A binder for this site on ferrous iron transport protein A from Curtobacterium faced an awkward chemical problem. The surface was largely loop, mixing acidic side chains and exposed backbone with small nonpolar patches, and polar groups buried there would need new partners to replace the water they lost. The binder was a nanobody, numbered here sequentially along its chain rather than by an antibody convention. All structures and binding effects below were computed, and none is an experimental finding.

Target sequence: MNEIVTHTGALVGLRTGTTTTEGPTGTRVGVLLELCSEDSAGVRRPWELLVTPAQAAALVEAERTEPGVLVRFAGERLGERGGVPLVRVGRIAVLVPEPTC

Starting nanobody: DVQLQASGGGSVQAGGSLRLSCVASQNISSFPKVGWYRQVPGSQRERVALIFRDKLYYAGSVEGRFTISRDNAKNSIYLQMNNLKPEDSAVYYCRAVRWRQYWGQGTQVTVSS

A model of the two together, with the target as the first chain:
């Protein structure tokens, strides 16, 4: 049984195309995503995320538009790849820089 | 939780200068991103200037005229605005980001022709 994880943080590192997988629901691509994490006292925390190509493109566009965007993802932890947690993402969002009421 | 207090806005003639200040209620030296945004009624907030880790970023419309800085000892973020133009009129908000975002209450800048 795999753990469900949800994390939010400022995007301090992004590298796409780390892997490619094929499955019944289509192609997933790997992205290495580093967030500024509360539990790390400001130290970068890496994640390997399996996302759709559209999700990867949205992350790249968001980072191009403004560095350090706030990202939230939720998904199933599948284990590790090279010592970095591997997550099959269900949902991922870039949080907008406007206050919500 | 982190609270941000912005100040320094006001009315000036075109070509004038203002310096905005934003004081945080706790240490923000570890935040990867701090910055200033502005908003005109009916529009989305737009980025003006950021410090992201150790790099500075400016909107093209303010580059060369505005300077963002921070003073970790005073827990403060500043925006020096020179050669102000009427199109710079807006409410200016400071923002600090770590795993959440925090906003100041805003300070009005009004530039007259």
């Amino acid at each position: 049984m795999n753990e469900i994880v949800t994390h939010t943080g400022a995007l301090v590192g992004l590298r796409t195309g780390t892997t490619t997988t094929e499955g019944p629901t289509g192609t997933r691509v790997g992205v290495l995503l580093e967030l500024c994490s509360e539990d790390s006292a400001g130290v970068r925390r890496p994640w390997e995320l399996l996302v759709t190509p559209a999700q990867a493109a949205a992350l790249v566009e968001a980072e191009r538009t403004e560095p350090g965007v706030l990202v939230r993802f939720a998904g199933e932890r599948l284990g590790e790849r090279g010592g970095v947690p591997l997550v099959r993402v269900g949902r991922i969002a870039v949080l907008v820089p406007e206050p919500t009421c | 939780d982190v609270q941000l207090q912005a100040s320094g806005g006001g009315s000036v003639q075109a070509g004038g200068s203002l310096r905005l200040s934003c004081v945080a209620s706790q240490n923000i030296s570890s935040f990867p991103k701090v910055g200033w945004y502005r908003q005109v009624p009916g529009s989305q907030r737009e980025r003006v200037a950021l410090i992201f880790r150790d790099k500075l970023y400016y909107a093209g419309s303010v580059e060369g005229r505005f300077t963002i800085s921070r003073d970790n000892a005073k827990n403060s973020i500043y925006l020096q605005m020179n050669n102000l133009k009427p199109e710079d009129s807006a409410v200016y908000y400071c923002r600090a980001v770590r795993w959440r975002q925090y906003w100041g209450q805003g300070t009005q800048v009004t530039v007259s022709s």

Mutations always refer to the binder, and each variant was built on and compared with the working design, the best one up to that point.

K33Q with L56P left the nanobody a far weaker predicted binder. In CDR1, K33 had formed a salt bridge with target E66 and hydrogen bonds to the backbone of P67 and G68, while L56 in CDR2 had made no steady contact. The variant could not be placed reliably. Losing the charge was a plausible cause, but proline might also have distorted CDR2.

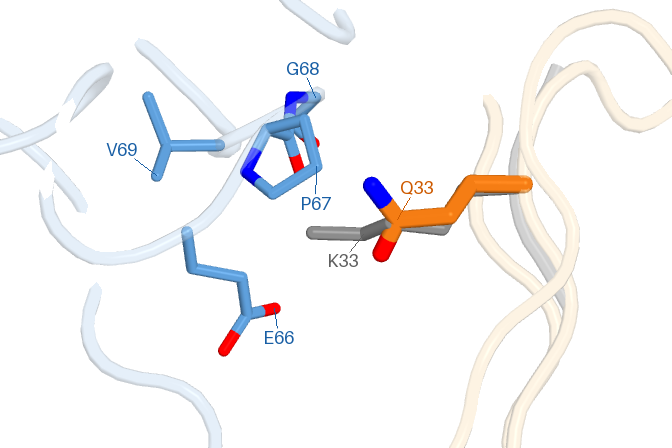
K33Q laid onto the earlier pose near target E66, P67 and G68, with the old side chain gray, the new one orange and the target blue. Each close-up shows one of several predicted models, with close polar atoms joined by dashes; a bond that most other predictions lack is treated as absent in the text.

The takeaway for R53Q was that predicted binding improved. In CDR2, R53 had rested against target V12 and hydrogen-bonded to its backbone, but it also sat near the like-charged target R44. Glutamine kept both V12 contacts and hydrogen-bonded to R44, apparently turning a repulsion into an attraction. This became the working design.

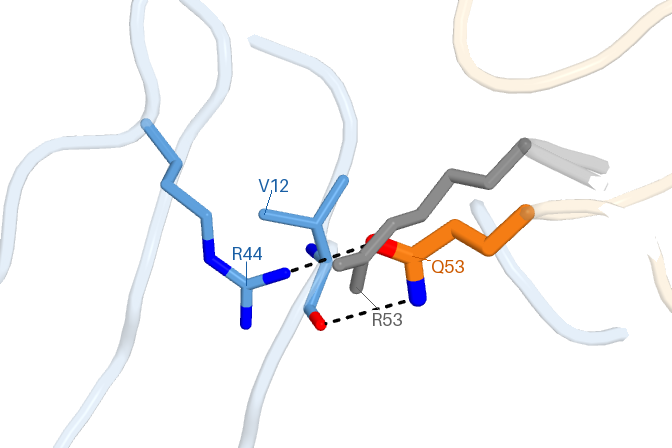
R53Q beside target V12 and R44.

K33I with F52L fell far short of the working design in predicted binding. Isoleucine could supply none of the lysine's polar bonds, and leucine replaced a CDR2 ring that had lain against target V12, P67 and G68. No dependable pose emerged, and the blame could not be divided between the mutations.

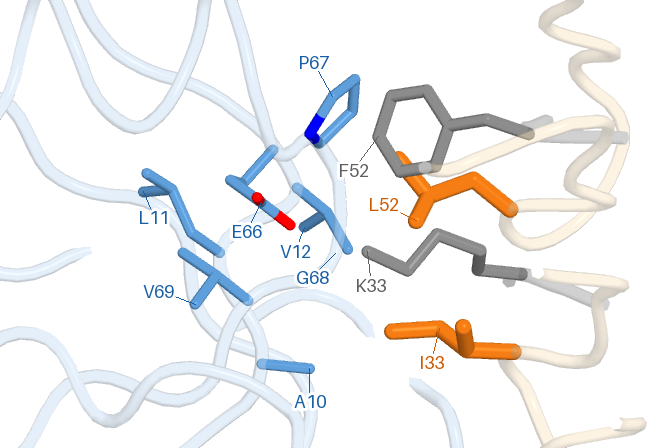
K33I and F52L near target V12, E66, P67 and G68.

With V97E built in, the target was predicted to find the nanobody a far looser partner. V97 in CDR3 had made a nonpolar contact with target L70, and the variant had no convincing pose. Pressing a carboxylate against leucine probably cost hydration without offering anything in return.

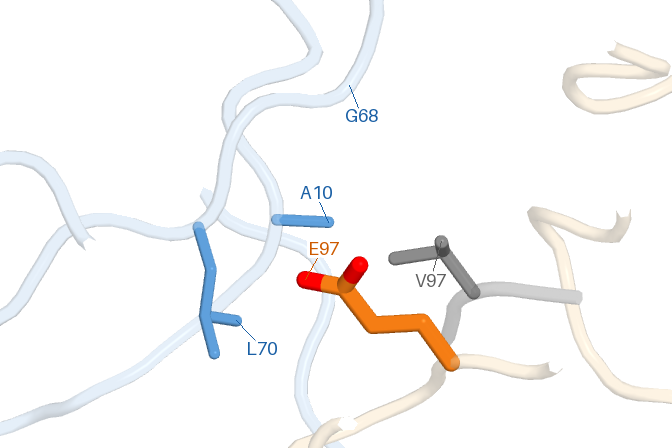
V97E near target A10, G68 and L70.

Carrying W99H, the nanobody was essentially unchanged in predicted binding. The CDR3 tryptophan had touched target S37, E38 and G42, whereas histidine touched only E38. The larger ring's extra reach seemed to add little, and the working design stayed as it was.

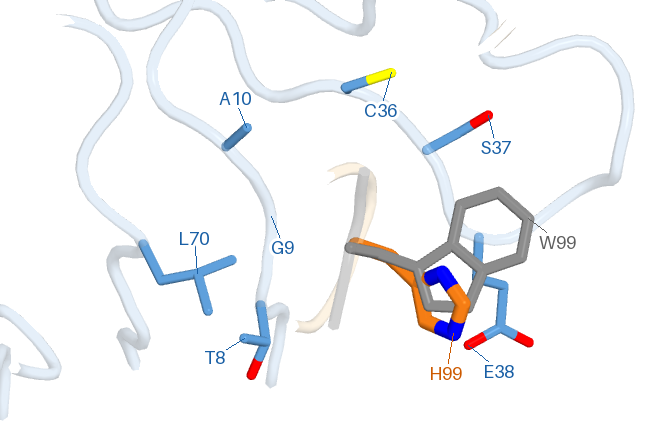
W99H near target C36, S37 and E38.

Due to F52Y, the modelled interaction was severely undermined. Tyrosine kept the contacts with target V12, P67 and G68 and even gained a hydrogen bond to the L11 backbone. Elsewhere, however, binder L50, R98 and Q101 lost their respective contacts with target E66, C36 and L70. Accommodating the hydroxyl may have disturbed the wider fit, which is why a new hydrogen bond should never be judged in isolation.

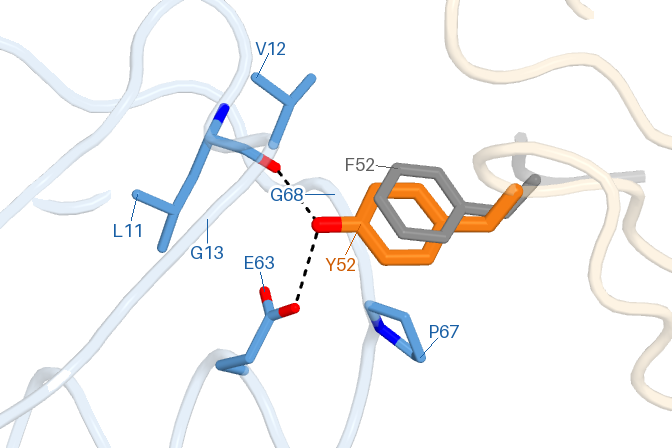
F52Y among target L11, V12, P67 and G68.

Q101E left the nanobody a stronger predicted binder. This CDR3 position still leaned on target L70 and P97, but its backbone hydrogen-bond partner changed from target V96 to E98. A carboxylate is a strong acceptor for a backbone NH, which may explain the gain. The mutation joined R53Q in the working design.

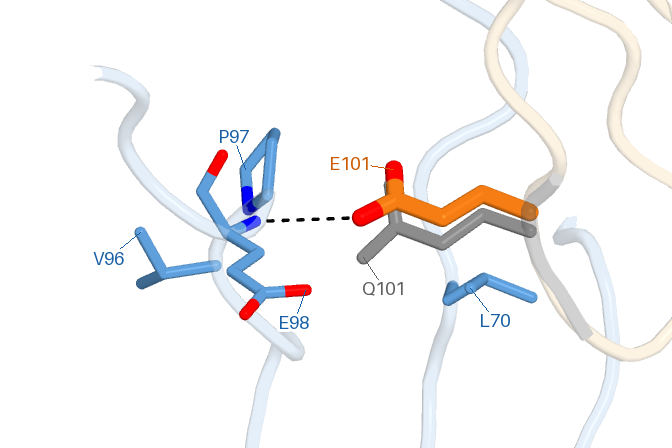
Q101E beside target L70, V96, P97 and E98.

For K33R, the verdict was that predicted binding deteriorated sharply. No reliable pose was found even though the positive charge remained. Lysine's compact tip had engaged target E66 and the P67 and G68 backbone together, an arrangement that arginine's broad, flat group probably could not copy.

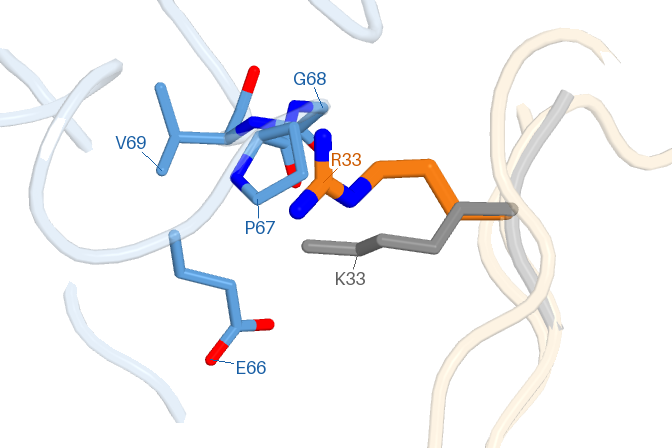
K33R laid onto the earlier pose near target E66, P67 and G68.

Set against the working design, E101K badly underperformed in the predictions. Lysine might look attractive near target E98, but the glutamate's hydrogen bond had been to that residue's backbone, and a lysine side chain cannot accept such a bond. That may be why the variant found no settled position.

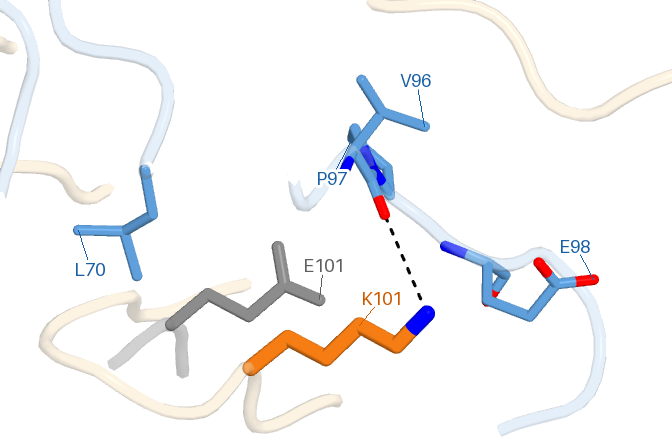
E101K near target L70, P97 and E98.

Given Y57N and W99H together, the nanobody was expected to be a tighter partner for the target. In CDR2, Y57 had rested on target P67, which asparagine only grazed. Histidine kept the contact with target E38 and gave up those with S37, A41 and G42. These reduced contacts did not explain the gain. W99H alone had been neutral in an earlier background, hinting at a role for Y57N, but that mutation was never tested alone. Both entered the working design.

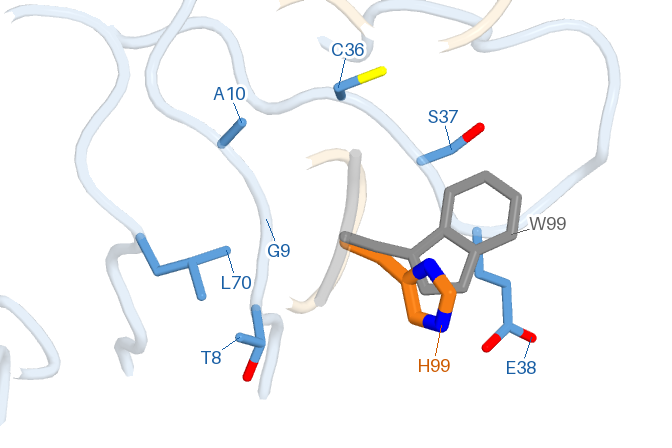
W99H, one of the paired mutations, near target S37 and E38.

Carrying F52Y and E101D, the nanobody was greatly impaired in predicted binding. E101 had touched target L70, P97 and E98 and bonded to the E98 backbone, despite the like charge nearby. The shorter aspartate might not have reached, but there was no trustworthy pose to inspect. Since F52Y had already been damaging alone, little could be concluded about E101D.

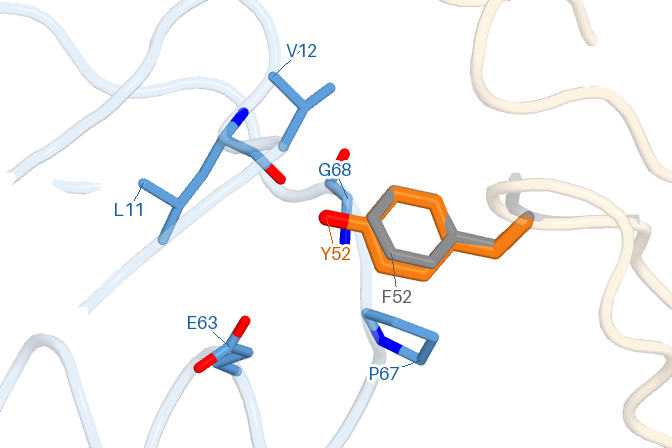
F52Y, from the pair with E101D, laid onto the earlier pose near target V12, P67 and G68.

With N57D, the computed interaction was badly undermined. N57 had only brushed target P67, yet swapping it for an acid of similar size left no credible pose. That faint contact did not account for so large an effect, although a negative charge near the loop bearing target E66 may have been unwelcome.

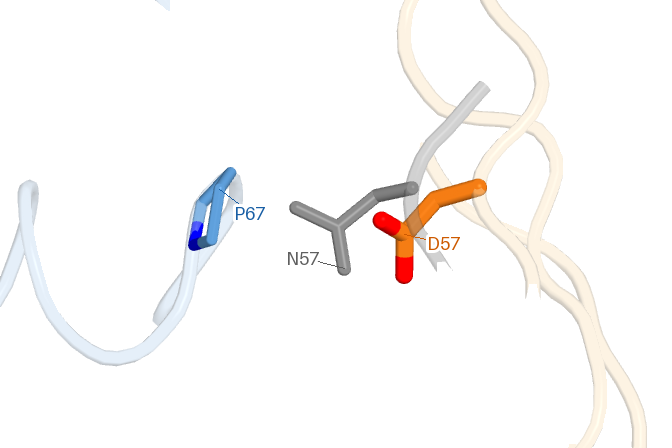
N57D near target P67.

L50W left the nanobody a weaker predicted binder. This CDR2 position moved its contact from target E66 to P67. Binder K33 lost its hydrogen bond to the G68 backbone, Y37 its packing against E66, and R45 its bond to the E98 backbone. The bulky indole probably nudged its neighbours away from the target.

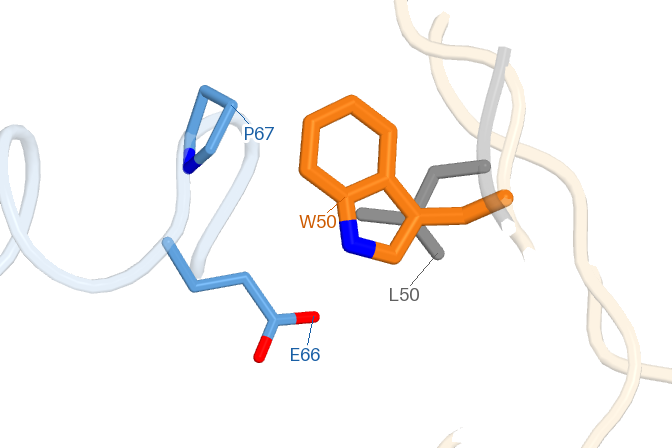
L50W beside target E66 and P67.

The result for R95E was a steep drop in predicted binding. R95 in CDR3 had formed a salt bridge with target E66 and lain against P97. Reversing its charge presumably set two acids against each other, and no reliable complex emerged.

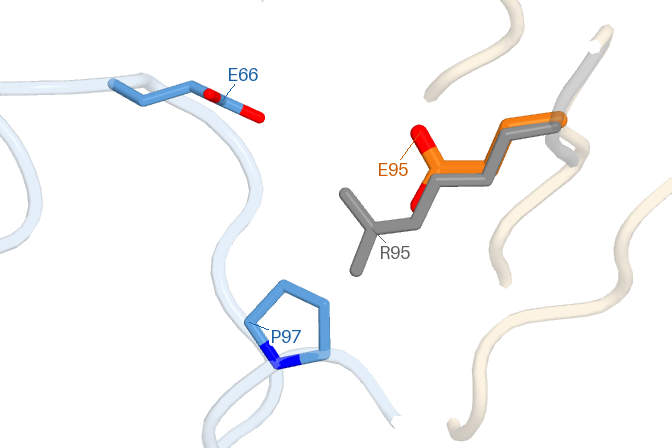
R95E laid onto the earlier pose near target E66 and P97.

K33S trailed the working design by a wide margin in predicted binding, with no dependable pose. Serine, short and neutral, could not replace the salt bridge to target E66 and probably could not reach the P67 and G68 backbone.

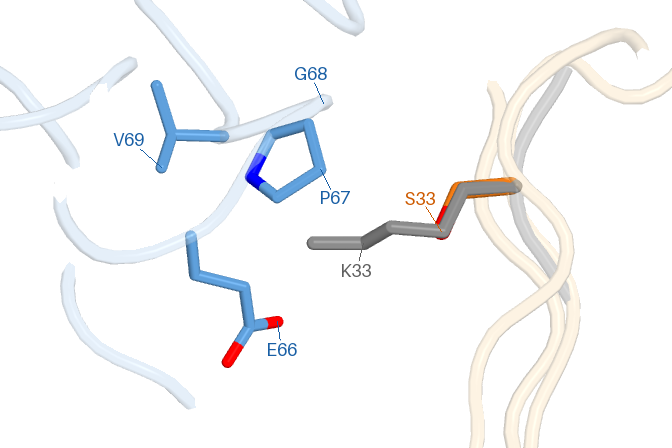
K33S laid onto the earlier pose near target E66, P67 and G68.

With S30Y and F52Y introduced, the target was predicted to find a much looser partner. S30 in CDR1 had skimmed target C36, S40, A41 and G42, but tyrosine there made no lasting contact. The nanobody shifted, Y52 left the V12, P67 and G68 patch and merely grazed target E63, and binder R45 lost its bond to the E98 backbone. The effect of S30Y could not be separated from that of F52Y.

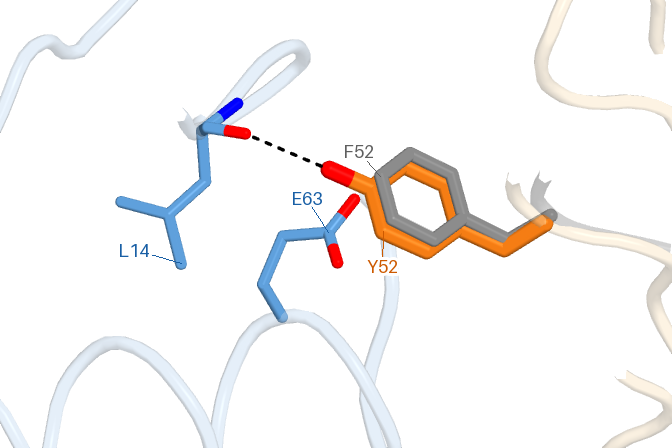
F52Y, from the pair with S30Y, near target L14 and E63, with the old binder laid onto the new pose.

Carrying F52M, the nanobody was heavily impaired in modelled binding and could not be positioned with confidence. Methionine is nonpolar but flexible, so the patch formed by target V12, P67 and G68 seemed to need the flat, rigid face of a phenyl ring.

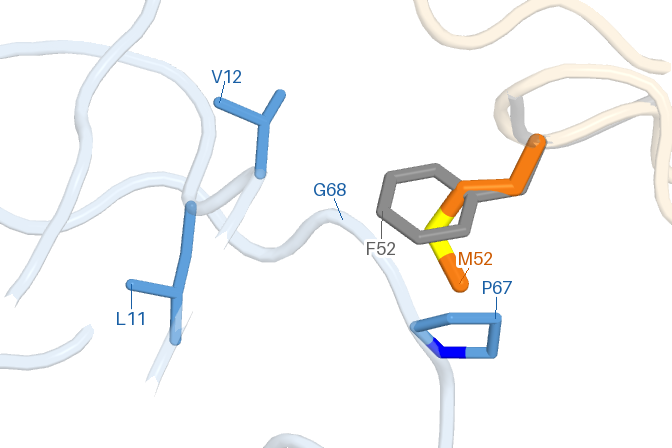
F52M laid onto the earlier pose near target V12, P67 and G68.

The best design overall carried R53Q, Y57N, W99H and Q101E. It was predicted to bind far better than the starting nanobody, and its interface was modelled with confidence.

Final nanobody: DVQLQASGGGSVQAGGSLRLSCVASQNISSFPKVGWYRQVPGSQRERVALIFQDKLNYAGSVEGRFTISRDNAKNSIYLQMNNLKPEDSAVYYCRAVRHREYWGQGTQVTVSS

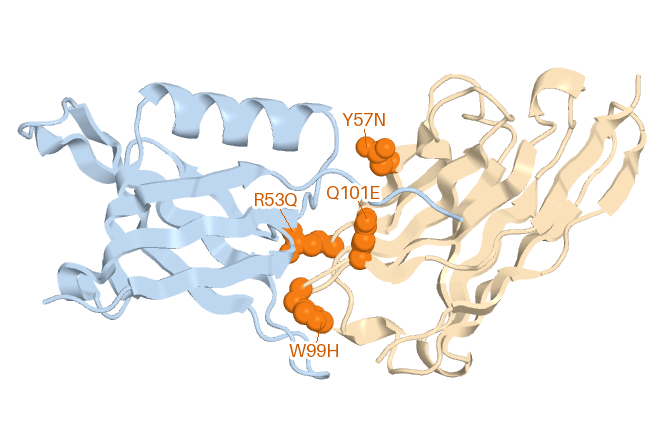
The final complex, with the target pale blue, the binder pale orange and side chains that differ from the start shown as orange spheres.

For this target, the predictions favored an interface centred on its E66, met by binder K33 and R95, with lysine specifically at 33 to engage the adjoining backbone as well. They favored phenylalanine at binder position 52 against target V12, P67 and G68, a small nonpolar valine at 97 against L70, and leucine over tryptophan at 50. Around that core, they preferred a neutral amide at 53 facing target R44 and glutamate at 101 to accept a hydrogen bond from the E98 backbone. Large aromatics were dispensable at 57 and 99, where asparagine and histidine served well together. The changes to avoid were acids at binder positions 57, 95 and 97, lysine at 101, extra bulk at 50, and even conservative-looking replacements of K33 or F52.